An exposed proline on a surface helix marked the binding site on the target, a type II toxin-antitoxin system VapC family toxin from Sphingomonas sp. The binder was a 67-residue minibinder. All structures and binding changes came from a computational model, and none was measured.

Target sequence: MSLLVVDASVVGPLVFEDERSTLTPAIEALIASQDCSTAAHWPLEVANLILMGVRRGRALVADAQQAFELLDGLGLALDTETGTRAWSASYQLASKHRLTLYDAAYLELAKRSSAGLLSLDKRLVEAALSEGVAVPVLP

Starting binder: MTKEEREEKIVKAYLKYGESEKLLEEIFKIAKESGGSGLSFGLEFMKIIRLAKREPDIFKEKYLKKR

Each variant was made from the best design so far, initially the starting binder, and compared with it. Mutated positions always belong to the binder.

The first variant changed L to H at position 24, L to F at position 39 and G to K at position 42. L24 had rested on the target's proline, P25, and on A26; L39 had met target V61, A62 and Q66; and G42 had grazed target E28. The variant was dropped, predicted to bind far worse. It had no reliable placement, possibly because lysine needed more room than glycine had left.

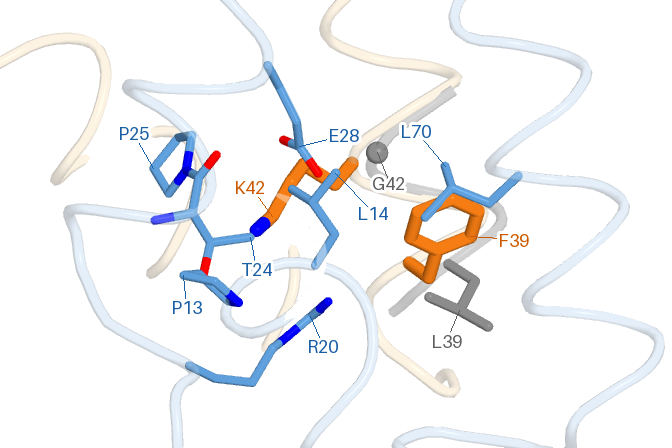
L to F at position 39 and G to K at position 42, overlaid on the earlier pose near target R20, E28 and L70, with old side chains gray, new ones orange and target residues blue. Here and below, any dashes link polar atoms that lie close in one sampled model; the discussion ignores those that don't recur across predictions.

The next combined F to Y at position 45, I to Y at position 49 and R to L at position 50, all in helix 3. F45 had covered target P25, E28 and A29, while I49 and R50 touched target A32. R50 had also hydrogen-bonded to the target backbone at G73 and L74. There was reason to expect much weaker binding. No dependable complex emerged, perhaps partly because leucine cannot make those bonds.

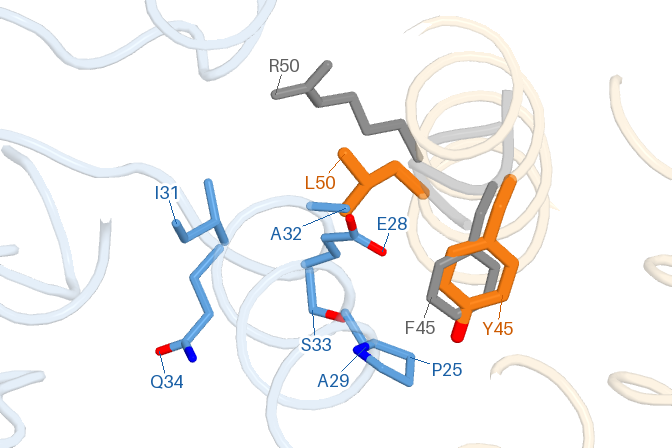
R to L at position 50 and F to Y at position 45, overlaid near target P25, E28 and A32.

Another variant carried L to I at position 24, E to A at position 25 and M to L at position 46. L24 had contacted target P25 and A26, E25 had brushed target T22, and M46 had lain among target E28, I31, A32 and L74. All told, predicted binding was far weaker. The pose was uncertain; branched leucine may have fitted less readily than flexible methionine.

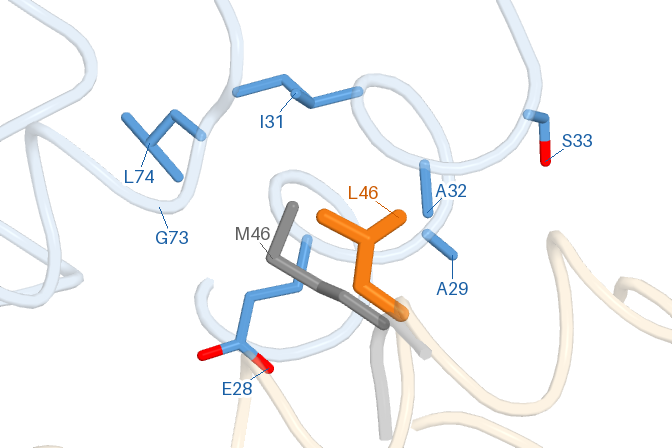
M to L at position 46, overlaid near target I31, A32 and L74.

G to A at position 42, beside target E28, was paired with R to I at position 50, whose arginine had bonded to target G73 and L74. The pair was discarded, with much worse binding computed. No pose was established, and losing arginine's hydrogen bonds was again a plausible cause.

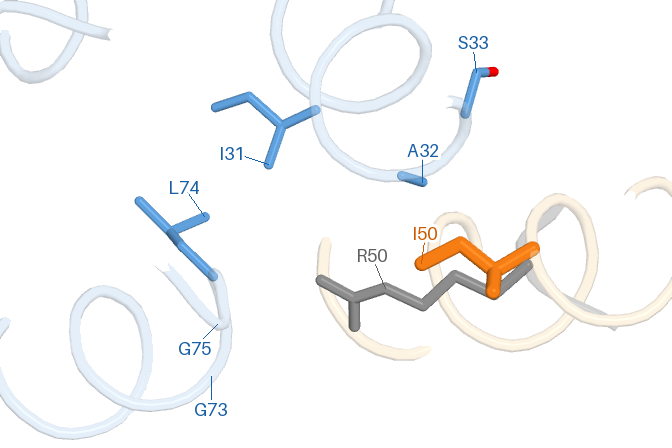
R to I at position 50, overlaid near target A32, G73 and L74.

Helix 2 then received E to D at position 21, L to Y at position 24 and I to P at position 27. E21 had skimmed target P139, and L24 and I27 had both leaned on target P25. These mutations were expected to weaken binding greatly. The binder could not be placed reliably, and proline, lacking a backbone amide hydrogen, may have disrupted the helix.

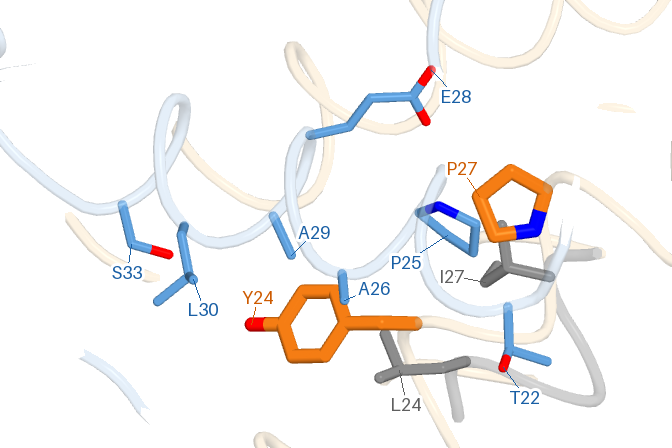
L to Y at position 24 and I to P at position 27, overlaid near target P25 and A26.

I to F at position 27 and F to Y at position 28 accompanied R to I at position 50. I27 had touched target P25, F28 the target loop from R20 to T22, and R50 target A32, G73 and L74. Overall, modelled binding fell sharply. The geometry was unresolved, though the result resembled the earlier replacements of R50.

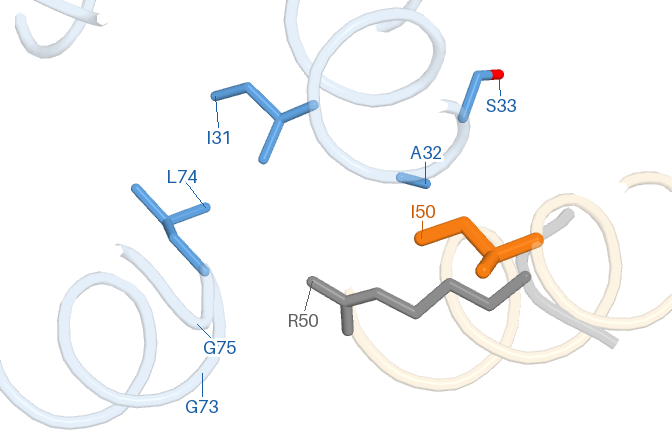
R to I at position 50, superimposed beside target A32, G73 and L74.

The following variant changed F to K at position 28, G to K at position 38 and R to S at position 54. F28 had lined target R20 to T22, G38 had grazed target R20 and V61, and R54 had hydrogen-bonded to target Q34 and formed a salt bridge with D35. It was rejected, as predicted binding was far worse. No trustworthy pose resulted; the lysines may have been repelled by target R20.

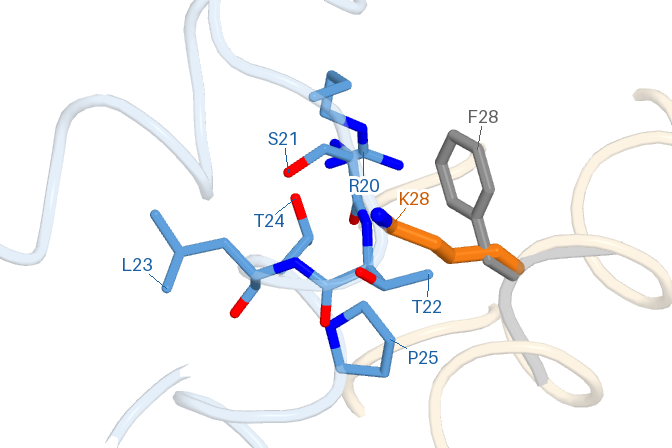
F to K at position 28, overlaid near target R20, S21 and T22.

Helix 3 took L to V at position 43, F to N at position 45 and M to F at position 46. L43 had met target L70 and G73, while F45 and M46 spanned the target helix from P25 to A32. The model gave reason to expect much weaker binding. Placement was doubtful, plausibly because polar asparagine gave up a broad hydrophobic contact.

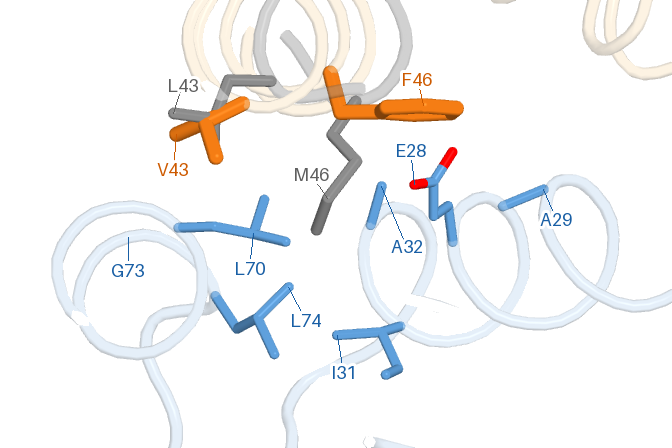
M to F at position 46 and L to V at position 43, near target I31, L70 and L74.

E to D at position 25 and G to P at position 38 altered residues in only light contact, E25 with target T22 and G38 with target R20 and V61. Taken together, they were predicted to weaken binding greatly. No clear pose explained this, although proline might have distorted the binder's loop.

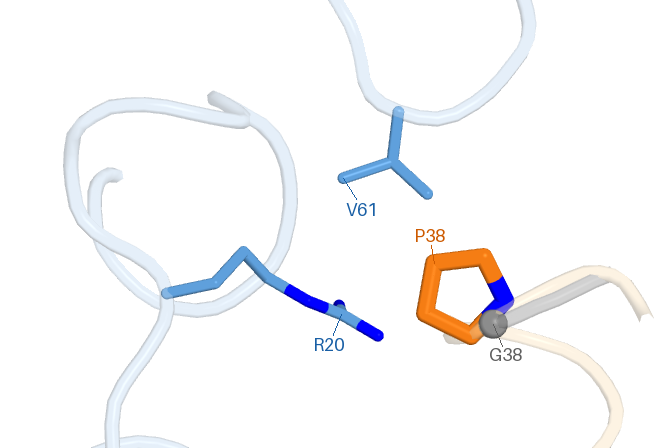
G to P at position 38, overlaid near target R20 and V61.

F to W at position 28 and M to F at position 46 enlarged side chains facing, respectively, target R20 to T22 and the patch around target I31 and L74. The variant was set aside, computed to bind far worse. Its placement was unreliable, and the added bulk may have kept the surfaces apart.

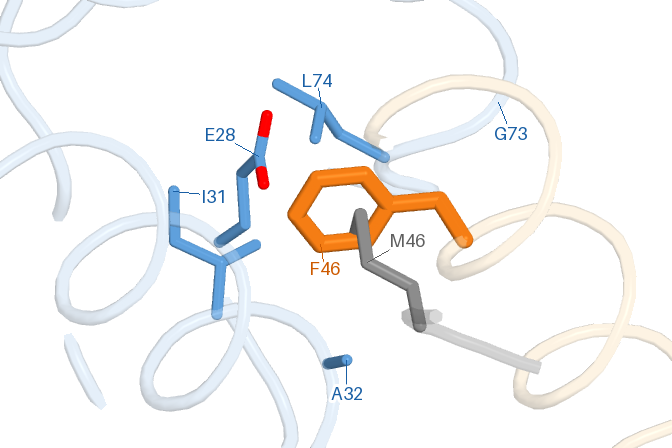
M to F at position 46, near target E28, I31, A32 and L74.

Next came L to F at position 24, E to L at position 25 and F to L at position 45. L24 and F45 had both contacted target P25, and E25 had brushed target T22. Much weaker binding was to be expected. No convincing complex formed, perhaps because swapping aromatic and aliphatic shapes spoiled the fit around the proline.

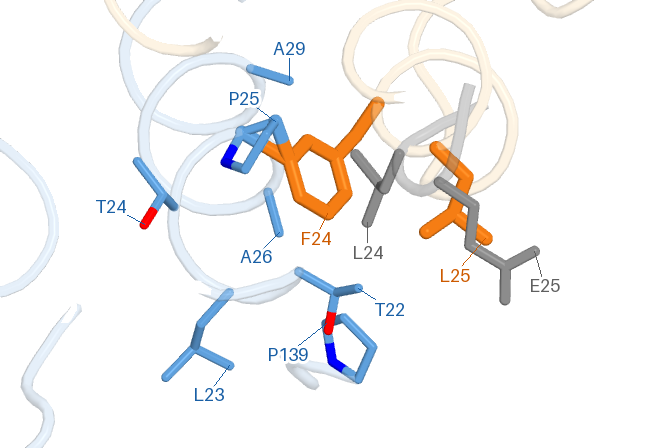
L to F at position 24 and E to L at position 25, near target T22, P25 and A26.

L to A at position 24 was combined with K to Y at position 53. L24 had touched target P25 and A26, and K53 target S33. All told, the variant was predicted to bind more strongly, and both mutations were carried forward. A24 retained only target A26, while Y53 reached target S33 and Q34. Binder F28 gained target P25 and binder I49 gained target S33, although binder R54 lost its hydrogen bond to target Q34. Alanine may have let the helices settle as tyrosine broadened the contact, but neither effect was isolated.

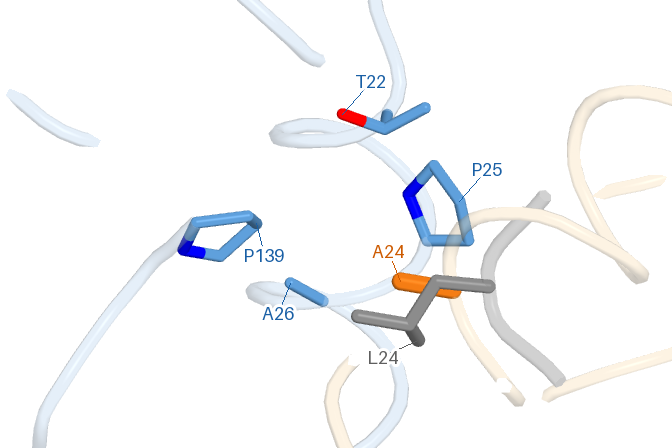
L to A at position 24, near target T22, P25 and A26.

That design received F to Y at position 28, L to F at position 39 and G to S at position 42. F28 had contacted target R20 to T22 and P25; L39 target V61, A62, Q66 and L70; and G42, faintly, target E28. The variant was a keeper, predicted to bind better, and became the best design so far. Y28 kept the same partners, F39 added target V15 and A67, and S42 hydrogen-bonded to target R20 and E28, while binder M46 lost target I31. Fuller hydrophobic packing and a small hydroxyl linking two charged residues may both have helped.

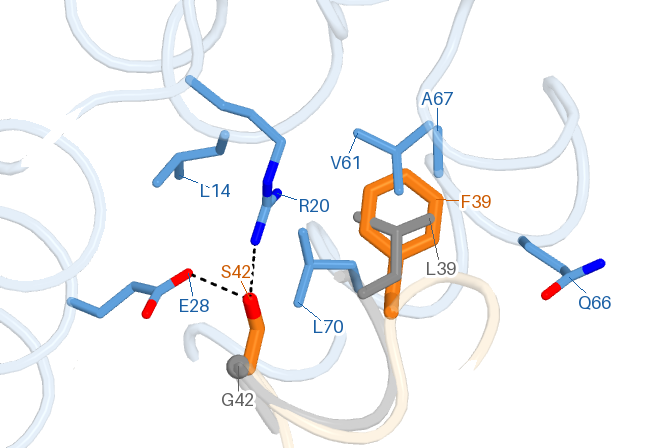
L to F at position 39 and G to S at position 42, near target R20, E28, A67 and L70.

G to S at position 38 came with S to E at position 40. G38 had skimmed target V61, A62 and Q66, and S40 had lacked a consistent partner. Binding was expected to be neither appreciably stronger nor weaker, and the mutations were not retained. S38 lay against target R20 and V61, apparently adding little, while E40 made no lasting contact.

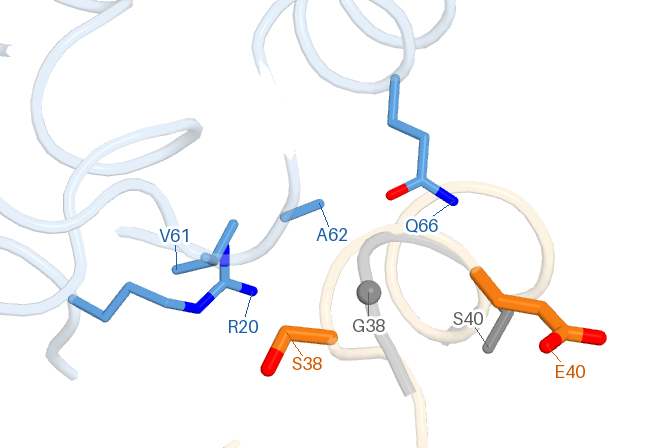
G to S at position 38 and S to E at position 40, with target R20, V61 and Q66.

E to R at position 19 joined F to Y at position 45 and R to L at position 50. E19 had hydrogen-bonded to target S33, F45 had covered target P25, E28 and A29, and R50 had bonded to target G73 and L74. On balance, computed binding was far weaker. The pose was indeterminate, as in the earlier variant sharing the latter two mutations, suggesting that at least one was poorly tolerated.

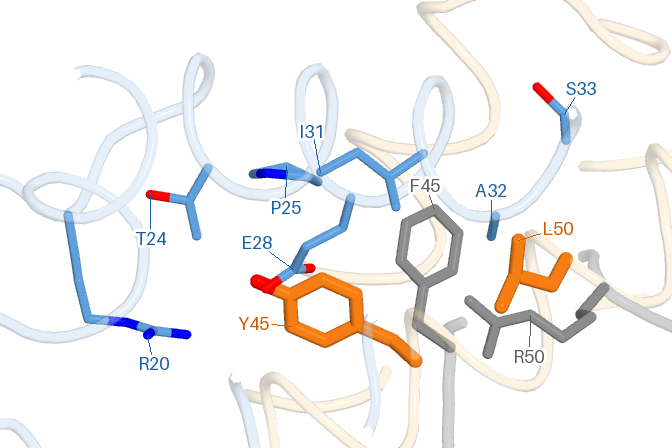
R to L at position 50 and F to Y at position 45, overlaid near target P25, E28 and A32.

Another variant changed E to K at position 25, F to V at position 39 and L to A at position 43. E25 had grazed target T22, F39 had filled the patch around target V15 and A67, and L43 had met target L70. It was dropped for much worse predicted binding. K25 rested on target T22, but V39 lost target V15 and A67, and A43 scarcely reached target L70. Binder Y28 also lost target R20 and P25, and binder I49 lost target S33. The smaller side chains probably left the hydrophobic patch underfilled.

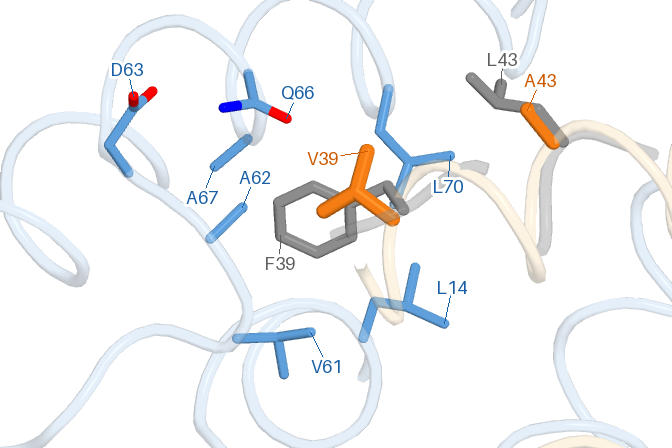
F to V at position 39 and L to A at position 43, near target V61, A67 and L70.

E to G at position 25, S to E at position 42 and L to E at position 43 were tested together. E25 had brushed target T22, S42 had bonded to target R20 and E28, and L43 had touched target L70. There was reason to expect weaker binding. E42 formed a salt bridge with target R20 but sat near the like charge of target E28, and E43 hardly met target L70. Repulsion and lost packing likely outweighed the bridge.

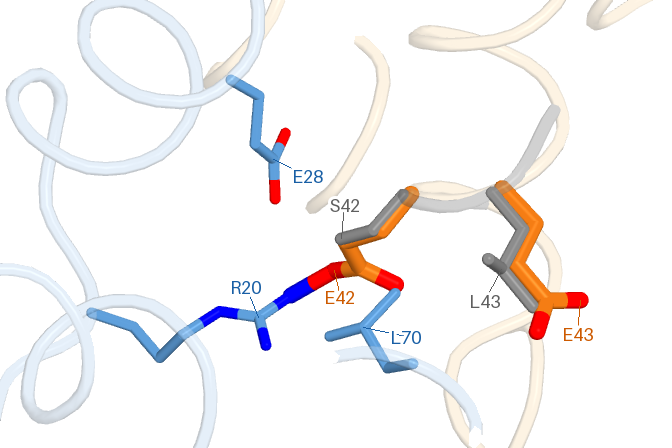
S to E at position 42 and L to E at position 43, near target R20, E28 and L70.

L to Y at position 43 and F to M at position 45 replaced residues lying, respectively, on target L70 and on target P25, E28 and A29. Altogether, modelled binding was much weaker. No secure pose was found; tyrosine may have been too large, or methionine a poor substitute for a flat ring.

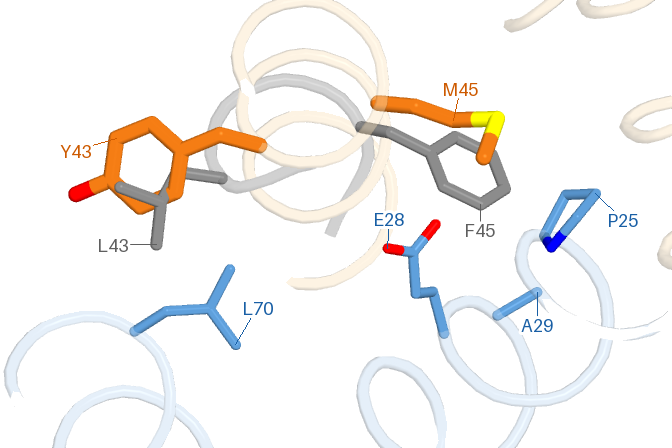
F to M at position 45 and L to Y at position 43, near target P25, E28, A29 and L70.

The best design overall carried A24, Y28, F39, S42 and Y53. Its interface was confidently modelled, and it was predicted to bind far better than the starting binder.

Final binder: MTKEEREEKIVKAYLKYGESEKLAEEIYKIAKESGGSGFSFSLEFMKIIRLAYREPDIFKEKYLKKR

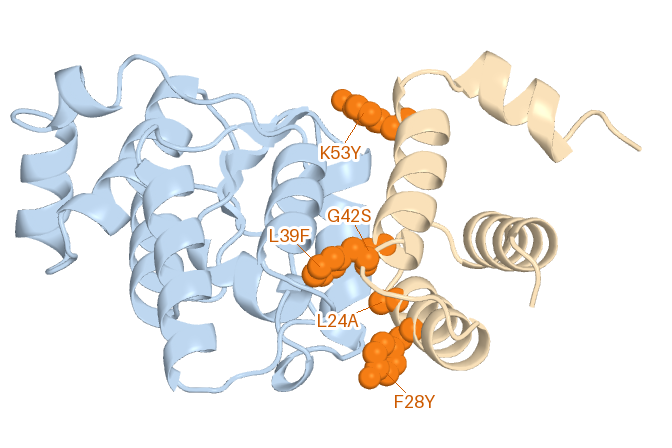
The final complex, with the target pale blue, the binder pale orange and side chains that differ from the start as orange spheres.

The predictions favored a hydrophobic binder face: I27, Y28 and F45 around target P25, M46 and I49 beside target A32, and F39 and L43 on the patch around target L70. They also favored a small A24 against target A26 and a small, polar S42 between target R20 and E28. Further hydrogen bonds ran from binder R50 to the target backbone at G73 and L74, from binder Y53 to target D35, and from binder E19 to target S33. Because mutations always came in groups, each preference remained an inference. With that caveat, the predictions argued against replacing binder F45, M46 or R50, shrinking positions 39 and 43, placing acidic residues at 42 and 43, or introducing proline at 27 or 38.